Scientist: The target is a pyridoxamine 5'-phosphate oxidase N-terminal domain-containing protein from Actinomycetes.

Target sequence: MTAVIPDSAFGARVRGRLARERVIWLTTVGADGTPQPNPVWFLWEGGDSLLIYNRANARRLAHLRRGPQVSLHFDTDGAGGDVVVFKGEARILEGHLLAGGVPGYIGKYRDQIAGWGVEKFEQDYPIAMRVRLISLRGF

Starting antibody Fv: VH: EVQLVESGAEVKKPGSSVKVSCKASGYTFTSYDMHWVRQAPGQGLEWMGGILLDVKFPYYAQKFQGRVTITADESTSTAYMELSSLRSEDTAVYYCARLDYKEYEYMDVWGQGTTVTVSS VL: QSALTQPASVSGSLGQSVTISCTGTSSDSEAYGYVSWYQQHPGKAPNLMIYETYRASGVSNRFSGSKSGNTASLTISGLQAEDEADYYCSSSIYNVNVVFGGGTKLTVL

A model of the two together, with the target as the first chain:
Amino acid sequence: MTAVIPDSAFGARVRGRLARERVIWLTTVGADGTPQPNPVWFLWEGGDSLLIYNRANARRLAHLRRGPQVSLHFDTDGAGGDVVVFKGEARILEGHLLAGGVPGYIGKYRDQIAGWGVEKFEQDYPIAMRVRLISLRGF
Amino acid sequence: EVQLVESGAEVKKPGSSVKVSCKASGYTFTSYDMHWVRQAPGQGLEWMGGILLDVKFPYYAQKFQGRVTITADESTSTAYMELSSLRSEDTAVYYCARLDYKEYEYMDVWGQGTTVTVSS
Amino acid sequence: QSALTQPASVSGSLGQSVTISCTGTSSDSEAYGYVSWYQQHPGKAPNLMIYETYRASGVSNRFSGSKSGNTASLTISGLQAEDEADYYCSSSIYNVNVVFGGGTKLTVL
């Protein structure tokens, strides 16, 4: 298995963005074949794994029942540079993996979660999704 | 003056528990995190866990999961670390340290350390 | 086995410079956290010296920090006798992924 993120200057920059960026665009494909991009919170779990929490009624969950293929990308530098785009496969996690059981997620989004509380956040965003990164392109 | 003052030294038997306190002063207690770091004799620093006071969320290093409990009392500006099922290898100095997370993450103020000795 | 690797010891003569390295693995998220450096004299608590590339308040300008990729470095110039101590790097992200390097003993000759 070849690592998705290369061992290069570009790869180091991508890993830095995965570790520190708070928002990534997740694109799923609707029933009519239309790509639907949405900004989401995510936690990089190391390697090729991202964790995303969702509302129970998020449309993207229904999209994933039709197929797991997704695209993810960060904002550019504002001039079309610093491009990072992933292909990925998303799956909805079964069971009760709530955000309060994932310390890195709570720590990353503490400034927003502090106003709501961990229990309220878990009630509103109960559905865990894990994305496996498949390929990377950018510059 | 920002200060962290820990409770006094403890001598414990194997299988028992210890609870170390860390009283903070000179700053707004809930605006920083409190971490616990230990150091066995002649060894390096080992992170045990911490508590995110703004969301009241404790978290623990995997090595200590199930044996450590970190709590805080806002009304007294005091954090606590309790380590259970003590063994001789838990003999160490236990530090509390305040972590500043505002722009970066770093432990800017440390307690004086609490020596815990576990012996039969 | 720390996720951050430091040399066990370094030495330098009075007035010289030394550099202490701190290297994480490229695949670990901890290696891309915020780096900080701590000085510890025998019997004392650790003391913050550097966070990222900035000196902590009251720290001599003889101390400087740098980062490149998954390696951070602490440089001490104009070595003085009181610089003889143990030095630890740490990486922290999300306040929950904290790791310390194994420590480096600095000897001033």

Colleague: The structures, and every verdict on whether a mutation strengthens, weakens or maintains binding, are computed rather than measured.

Scientist: Numbering sequentially along each chain, with H: and L: marking the antibody's heavy and light chains, what does L:p.Tyr94Glu do? This CDR-L3 tyrosine hydrogen-bonds to the backbone of target Ala19 and rests against target Leu43, Gly104, Gly107 and Lys108.

Colleague: Predicted affinity falls sharply, so the starting design remains the incumbent, our running best. No reliable pose emerges. Glutamate probably leaves the ring's space unfilled and brings a charge into partly nonpolar surroundings.

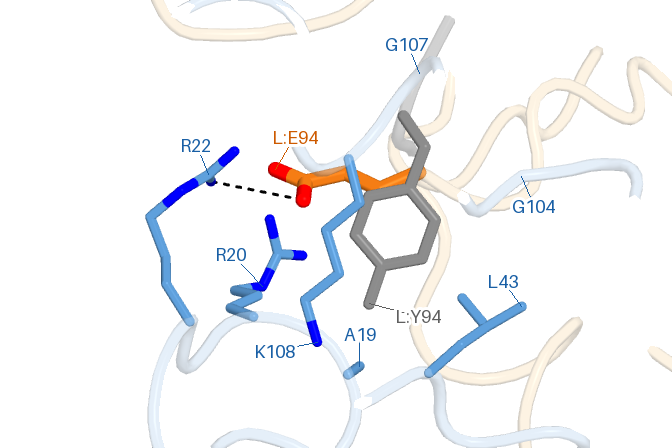
L:p.Tyr94Glu is shown with the old side chain gray, the new one orange, and target residues including Ala19, Leu43 and Lys108 blue. Here and below, any dashes link polar atoms that lie close in one sampled model; only those that persist from model to model count as bonds in the text.

Scientist: What about L:p.Tyr94Ser, putting a small, neutral residue among those same contacts?

Colleague: The calculation disfavors it, and the incumbent stays. The binding geometry is uncertain, but serine seems too short to reach target Ala19 with its hydroxyl or to replace the ring's packing.

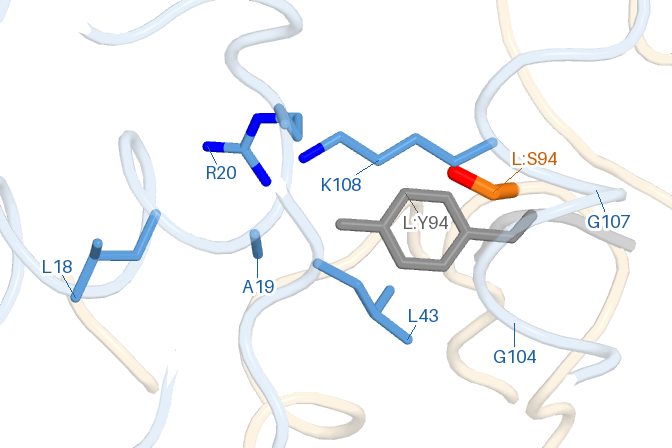
L:p.Tyr94Ser is shown with target Ala19, Leu43, Gly104 and Gly107.

Scientist: In CDR-H2, H:Leu52 lies against target Arg110. How does H:p.Leu52Thr fare?

Colleague: It is predicted to diminish binding and is dropped. This candidate cannot be placed with confidence. Arginine has a hydrocarbon stem beneath its charged tip, which leucine may cover better than the shorter, more polar threonine.

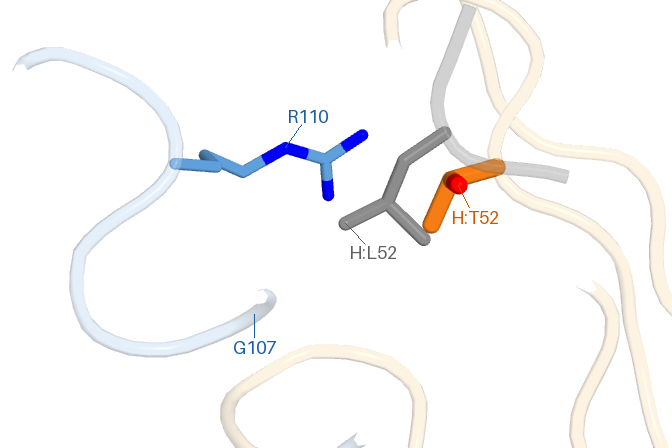
H:p.Leu52Thr appears with target Gly107 and Arg110.

Scientist: L:Asn95, in CDR-L3, only grazes target Arg110. What happens with L:p.Asn95Tyr?

Colleague: Predicted affinity is about the same, so asparagine stays. The tyrosine leans on target Gly107 and Arg110, and L:Tyr94 adds packing against target Ala19. The cost of accommodating the ring may offset these gains.

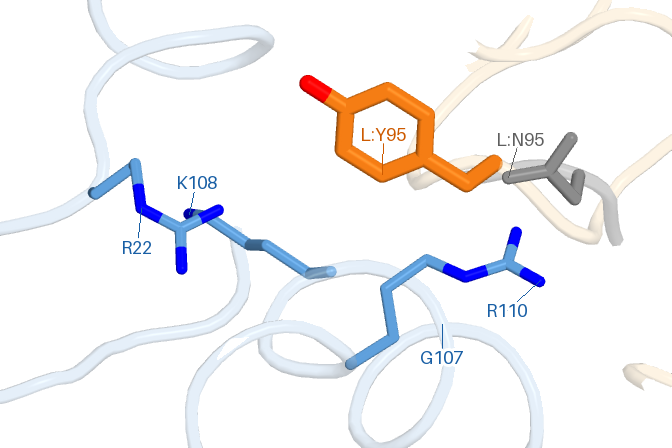
L:p.Asn95Tyr is shown with target Gly107, Lys108 and Arg110.

Scientist: And L:p.Tyr94Gln, replacing the ring that spans target Ala19, Leu43 and the helix around Gly107?

Colleague: That is computed to be unfavorable, leaving the incumbent in place. There is no dependable pose to inspect. Glutamine can form hydrogen bonds, but presumably lacks the broad, flat face needed to lie over the target's glycines.

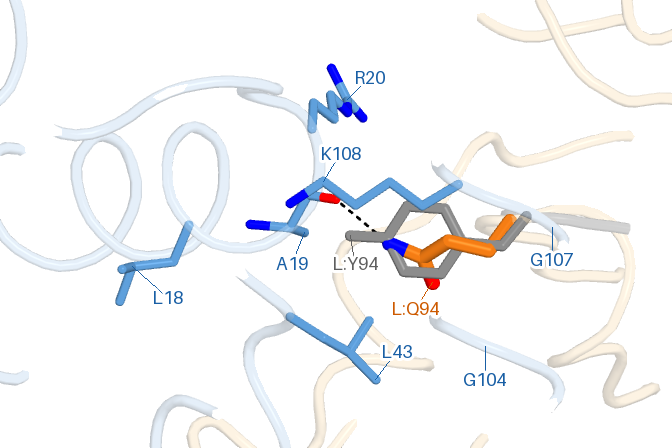
L:p.Tyr94Gln appears with target Ala19, Leu43, Gly107 and Lys108.

Scientist: L:Tyr34, in CDR-L1, rests on target Arg20. What does L:p.Tyr34Ala do?

Colleague: The calculation is essentially neutral, and the mutation is not kept. Alanine scarcely reaches Arg20, while L:Asn95 gains packing against target Arg110. Either that compensates, or this ring contributes little to begin with.

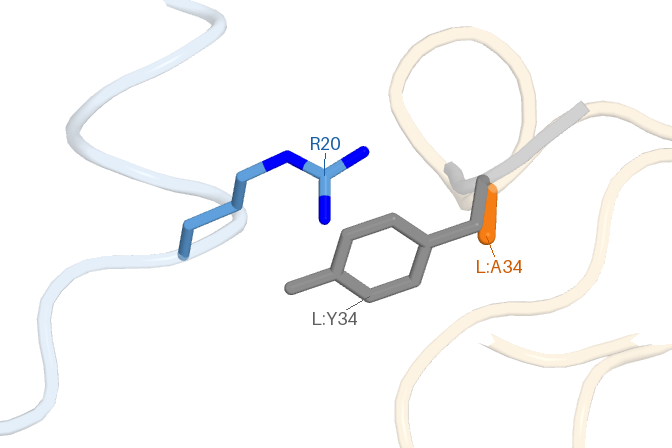
L:p.Tyr34Ala is shown with target Arg20.

Scientist: In the same loop, L:Ser29 touches Trp44 on a target strand. How about L:p.Ser29Val?

Colleague: It is predicted to boost binding, and this candidate becomes the incumbent. Valine contacts both Trp44 and target Ala19. Nearby, L:Tyr32 picks up target Ala12, though L:Ser26 loses its backbone hydrogen bond to target Arg15. Valine's methyl groups likely suit this nonpolar patch better than serine's hydroxyl.

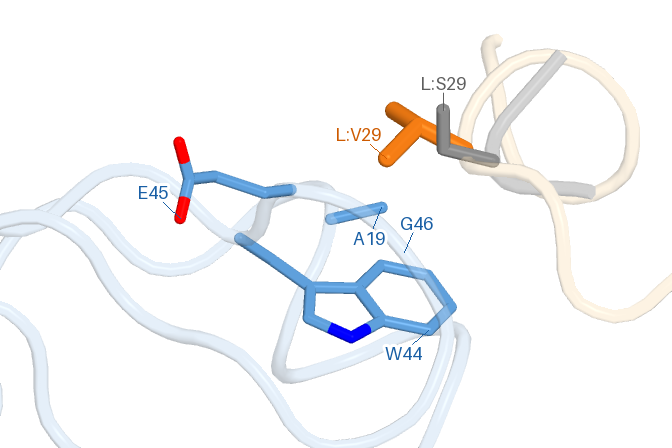
L:p.Ser29Val appears with target Ala19, Trp44, Glu45 and Gly46.

Scientist: L:Ser27 lightly brushes target Arg15 and Trp44. What comes of L:p.Ser27Val?

Colleague: Predicted affinity falls, so serine is retained. This valine finds no stable target contact. L:Glu30 gains a salt bridge to target Arg15, L:Ala31 meets that arginine, and L:Tyr32 reaches target Ala19. However, L:Val29 loses target Trp44, and L:Tyr32 loses target Ala12 and Arg15. The branched side chain may rearrange the loop at the expense of more useful packing.

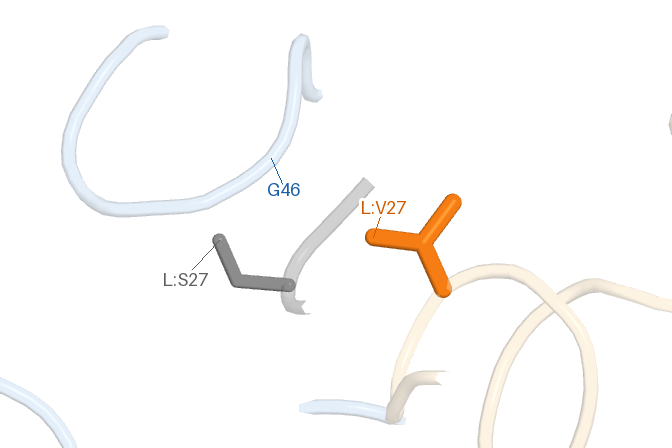
L:p.Ser27Val is shown with target Gly46, the old binder overlaid on the new pose.

Scientist: With L:Val29 present, what does L:p.Tyr94Ser do? It again replaces the tyrosine that bonds to target Ala19 and covers Leu43.

Colleague: It is strongly disfavored by the calculation, and the incumbent stands. The pose is again unresolved. Added packing in CDR-L1 apparently cannot substitute for this aromatic anchor.

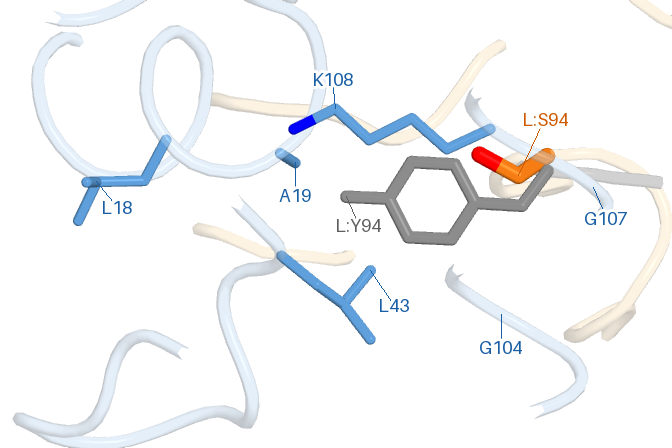
L:p.Tyr94Ser is overlaid on the earlier design's pose, with target Ala19, Leu43, Gly107 and Lys108.

Scientist: In the incumbent, L:Asn95 both touches and hydrogen-bonds to target Arg110. What about L:p.Asn95Trp?

Colleague: Predicted binding hardly changes, so it is not adopted. Tryptophan spreads over target Gly107, Lys108 and Arg110. The backbones of L:Ser26 and L:Ser27 gain hydrogen bonds to target Arg15 and Gly47, respectively, and L:Val29 meets target Glu45, while L:Tyr32 loses target Ala12. As with tyrosine here, the extra contacts may only repay the cost of fitting a bulky ring.

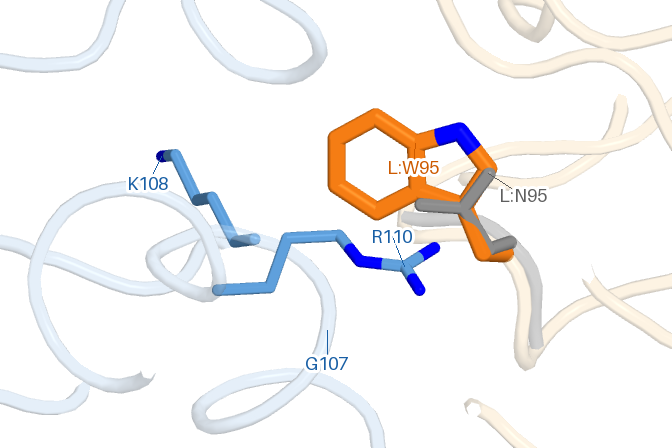
L:p.Asn95Trp appears with target Gly107, Lys108 and Arg110.

Scientist: H:Asp54, in CDR-H2, forms a salt bridge with target Arg110. How does H:p.Asp54Ile fare?

Colleague: Predicted affinity rises, and the mutation joins L:Val29 in a new incumbent. Isoleucine nestles against target Arg110 and Ala114. H:Leu52 also gains target Ile106, H:Val55 reaches Arg110, and H:Tyr101 hydrogen-bonds to target Asp111. Nonpolar packing along this helical surface probably outweighs the salt bridge, whose charged partners must shed water to pair.

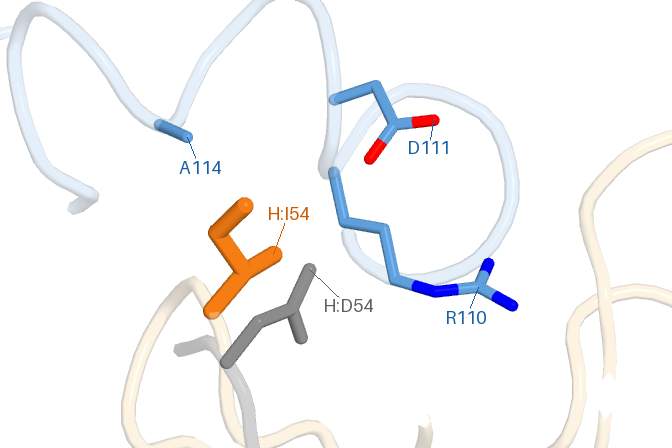
H:p.Asp54Ile is shown with target Arg110, Asp111 and Ala114.

Scientist: Besides making that hydrogen bond, H:Tyr101 in CDR-H3 lies against target Arg110 and Asp111. What does H:p.Tyr101Gln do?

Colleague: It is computed to be roughly neutral, and tyrosine stays. Glutamine keeps the Arg110 packing but gives up Asp111, suggesting that the Asp111 interactions add little.

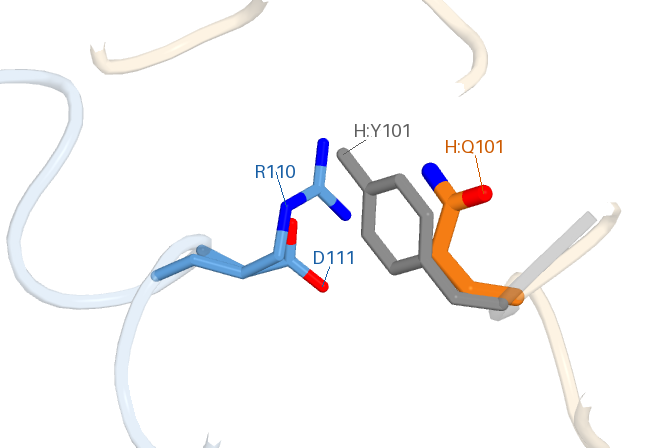
H:p.Tyr101Gln appears with target Arg110 and Asp111.

Scientist: L:Asn95 now rests against target Arg110. What happens with L:p.Asn95Gly?

Colleague: The calculation strongly favors it, making this candidate the incumbent. Glycine makes only glancing contact with Arg110, so the contacts do not explain the gain. Perhaps it relieves crowding or allows a backbone conformation beside L:Tyr94 that asparagine, tyrosine and tryptophan adopt less easily.

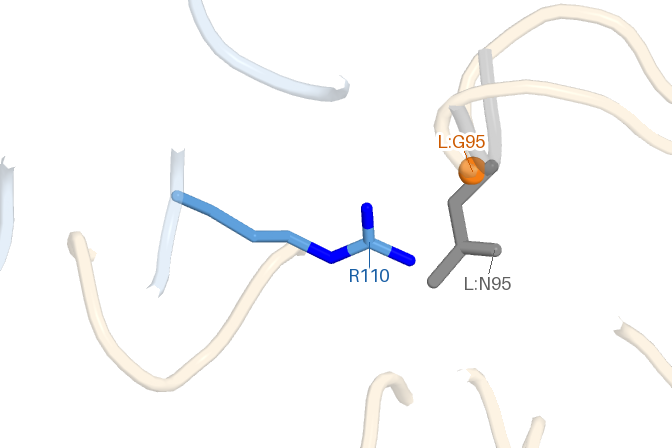
L:p.Asn95Gly is shown with target Arg110.

Scientist: And L:p.Gly95Arg, replacing the glycine that skims target Arg110?

Colleague: That is predicted to diminish binding greatly, so glycine stays. No trustworthy pose results. Any backbone freedom from glycine would be lost, and the added positive charge may be repelled by Arg110.

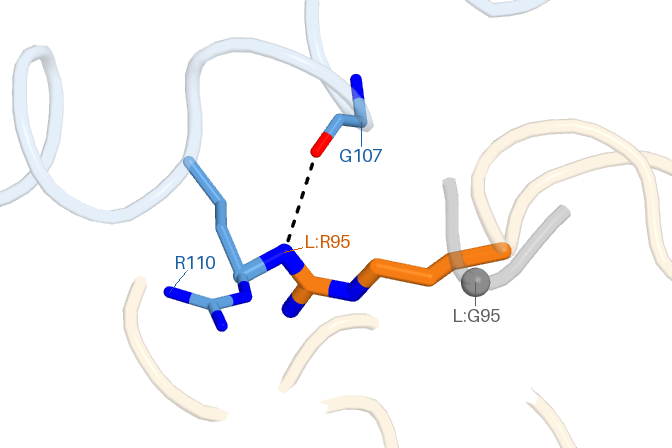
L:p.Gly95Arg appears with target Gly107 and Arg110.

Scientist: H:Ile54 sits against target Arg110 and Ala114. How does H:p.Ile54Val compare?

Colleague: Predicted affinity holds about level, and the incumbent keeps isoleucine. Valine touches the same residues, so a branched nonpolar side chain seems sufficient even when slightly smaller.

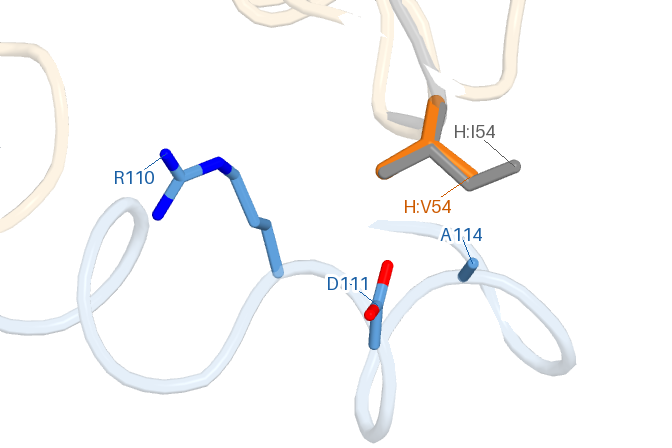
H:p.Ile54Val is shown with target Arg110, Asp111 and Ala114.

Scientist: L:Ile93, in CDR-L3, contacts target Ala19. What about L:p.Ile93Leu?

Colleague: The calculation finds little difference, and isoleucine remains. Leucine only brushes Ala19, and H:Glu105 loses its salt bridge to target Arg110. Neither interaction appears decisive in this setting.

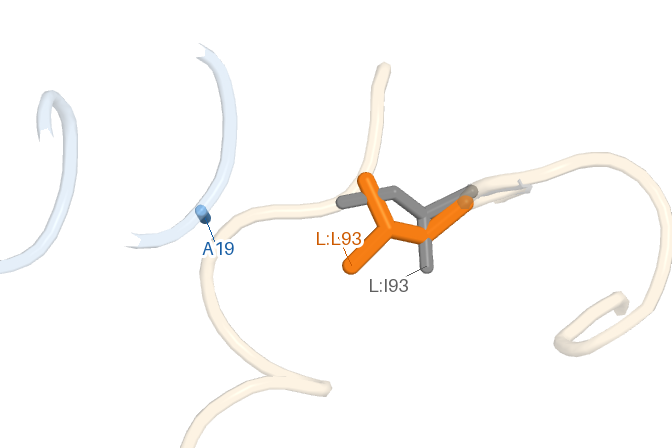
L:p.Ile93Leu appears with target Ala19.

Scientist: Which design comes out best overall?

Colleague: The one carrying H:p.Asp54Ile/L:p.Ser29Val/L:p.Asn95Gly. Its predicted binding is far better than the starting design's, and its interface is modelled with confidence.

Final sequence: VH: EVQLVESGAEVKKPGSSVKVSCKASGYTFTSYDMHWVRQAPGQGLEWMGGILLIVKFPYYAQKFQGRVTITADESTSTAYMELSSLRSEDTAVYYCARLDYKEYEYMDVWGQGTTVTVSS VL: QSALTQPASVSGSLGQSVTISCTGTSSDVEAYGYVSWYQQHPGKAPNLMIYETYRASGVSNRFSGSKSGNTASLTISGLQAEDEADYYCSSSIYGVNVVFGGGTKLTVL

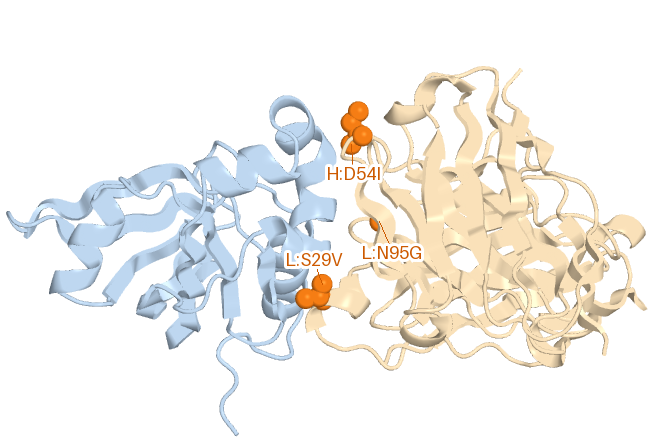
The whole final complex is shown with the target pale blue, the binder pale orange, and side chains that differ from the start as orange spheres.

Scientist: What does this target want from a binder?

Colleague: The predictions favor keeping L:Tyr94, with its ring over target Leu43, Gly104, Gly107 and Lys108 and its hydrogen bond to target Ala19. Beside it they prefer L:Gly95, while large aromatics there offer no clear gain over asparagine.

They also favor nonpolar side chains: L:Val29 against target Trp44, H:Leu52 against target Ile106 and Arg110, and H:Ile54 or valine against target Arg110 and Ala114. In the model, H:Asp33 and H:Glu105 pair with Arg110's charge, H:Val55, H:Phe57 and H:Tyr59 cover the neighboring helical surface, and L:Tyr32 lies across target Arg15, Ala19 and Trp44, although no candidate tests those positions. L:Tyr34, L:Ile93 and H:Tyr101 each tolerate the replacement tried.

The predictions argue against small or polar replacements for L:Tyr94, acidic glutamate included, and against arginine for L:Gly95, threonine for H:Leu52 and valine for L:Ser27. Added hydrophobicity seems to help where it meets a matching target surface and leaves the neighboring packing intact.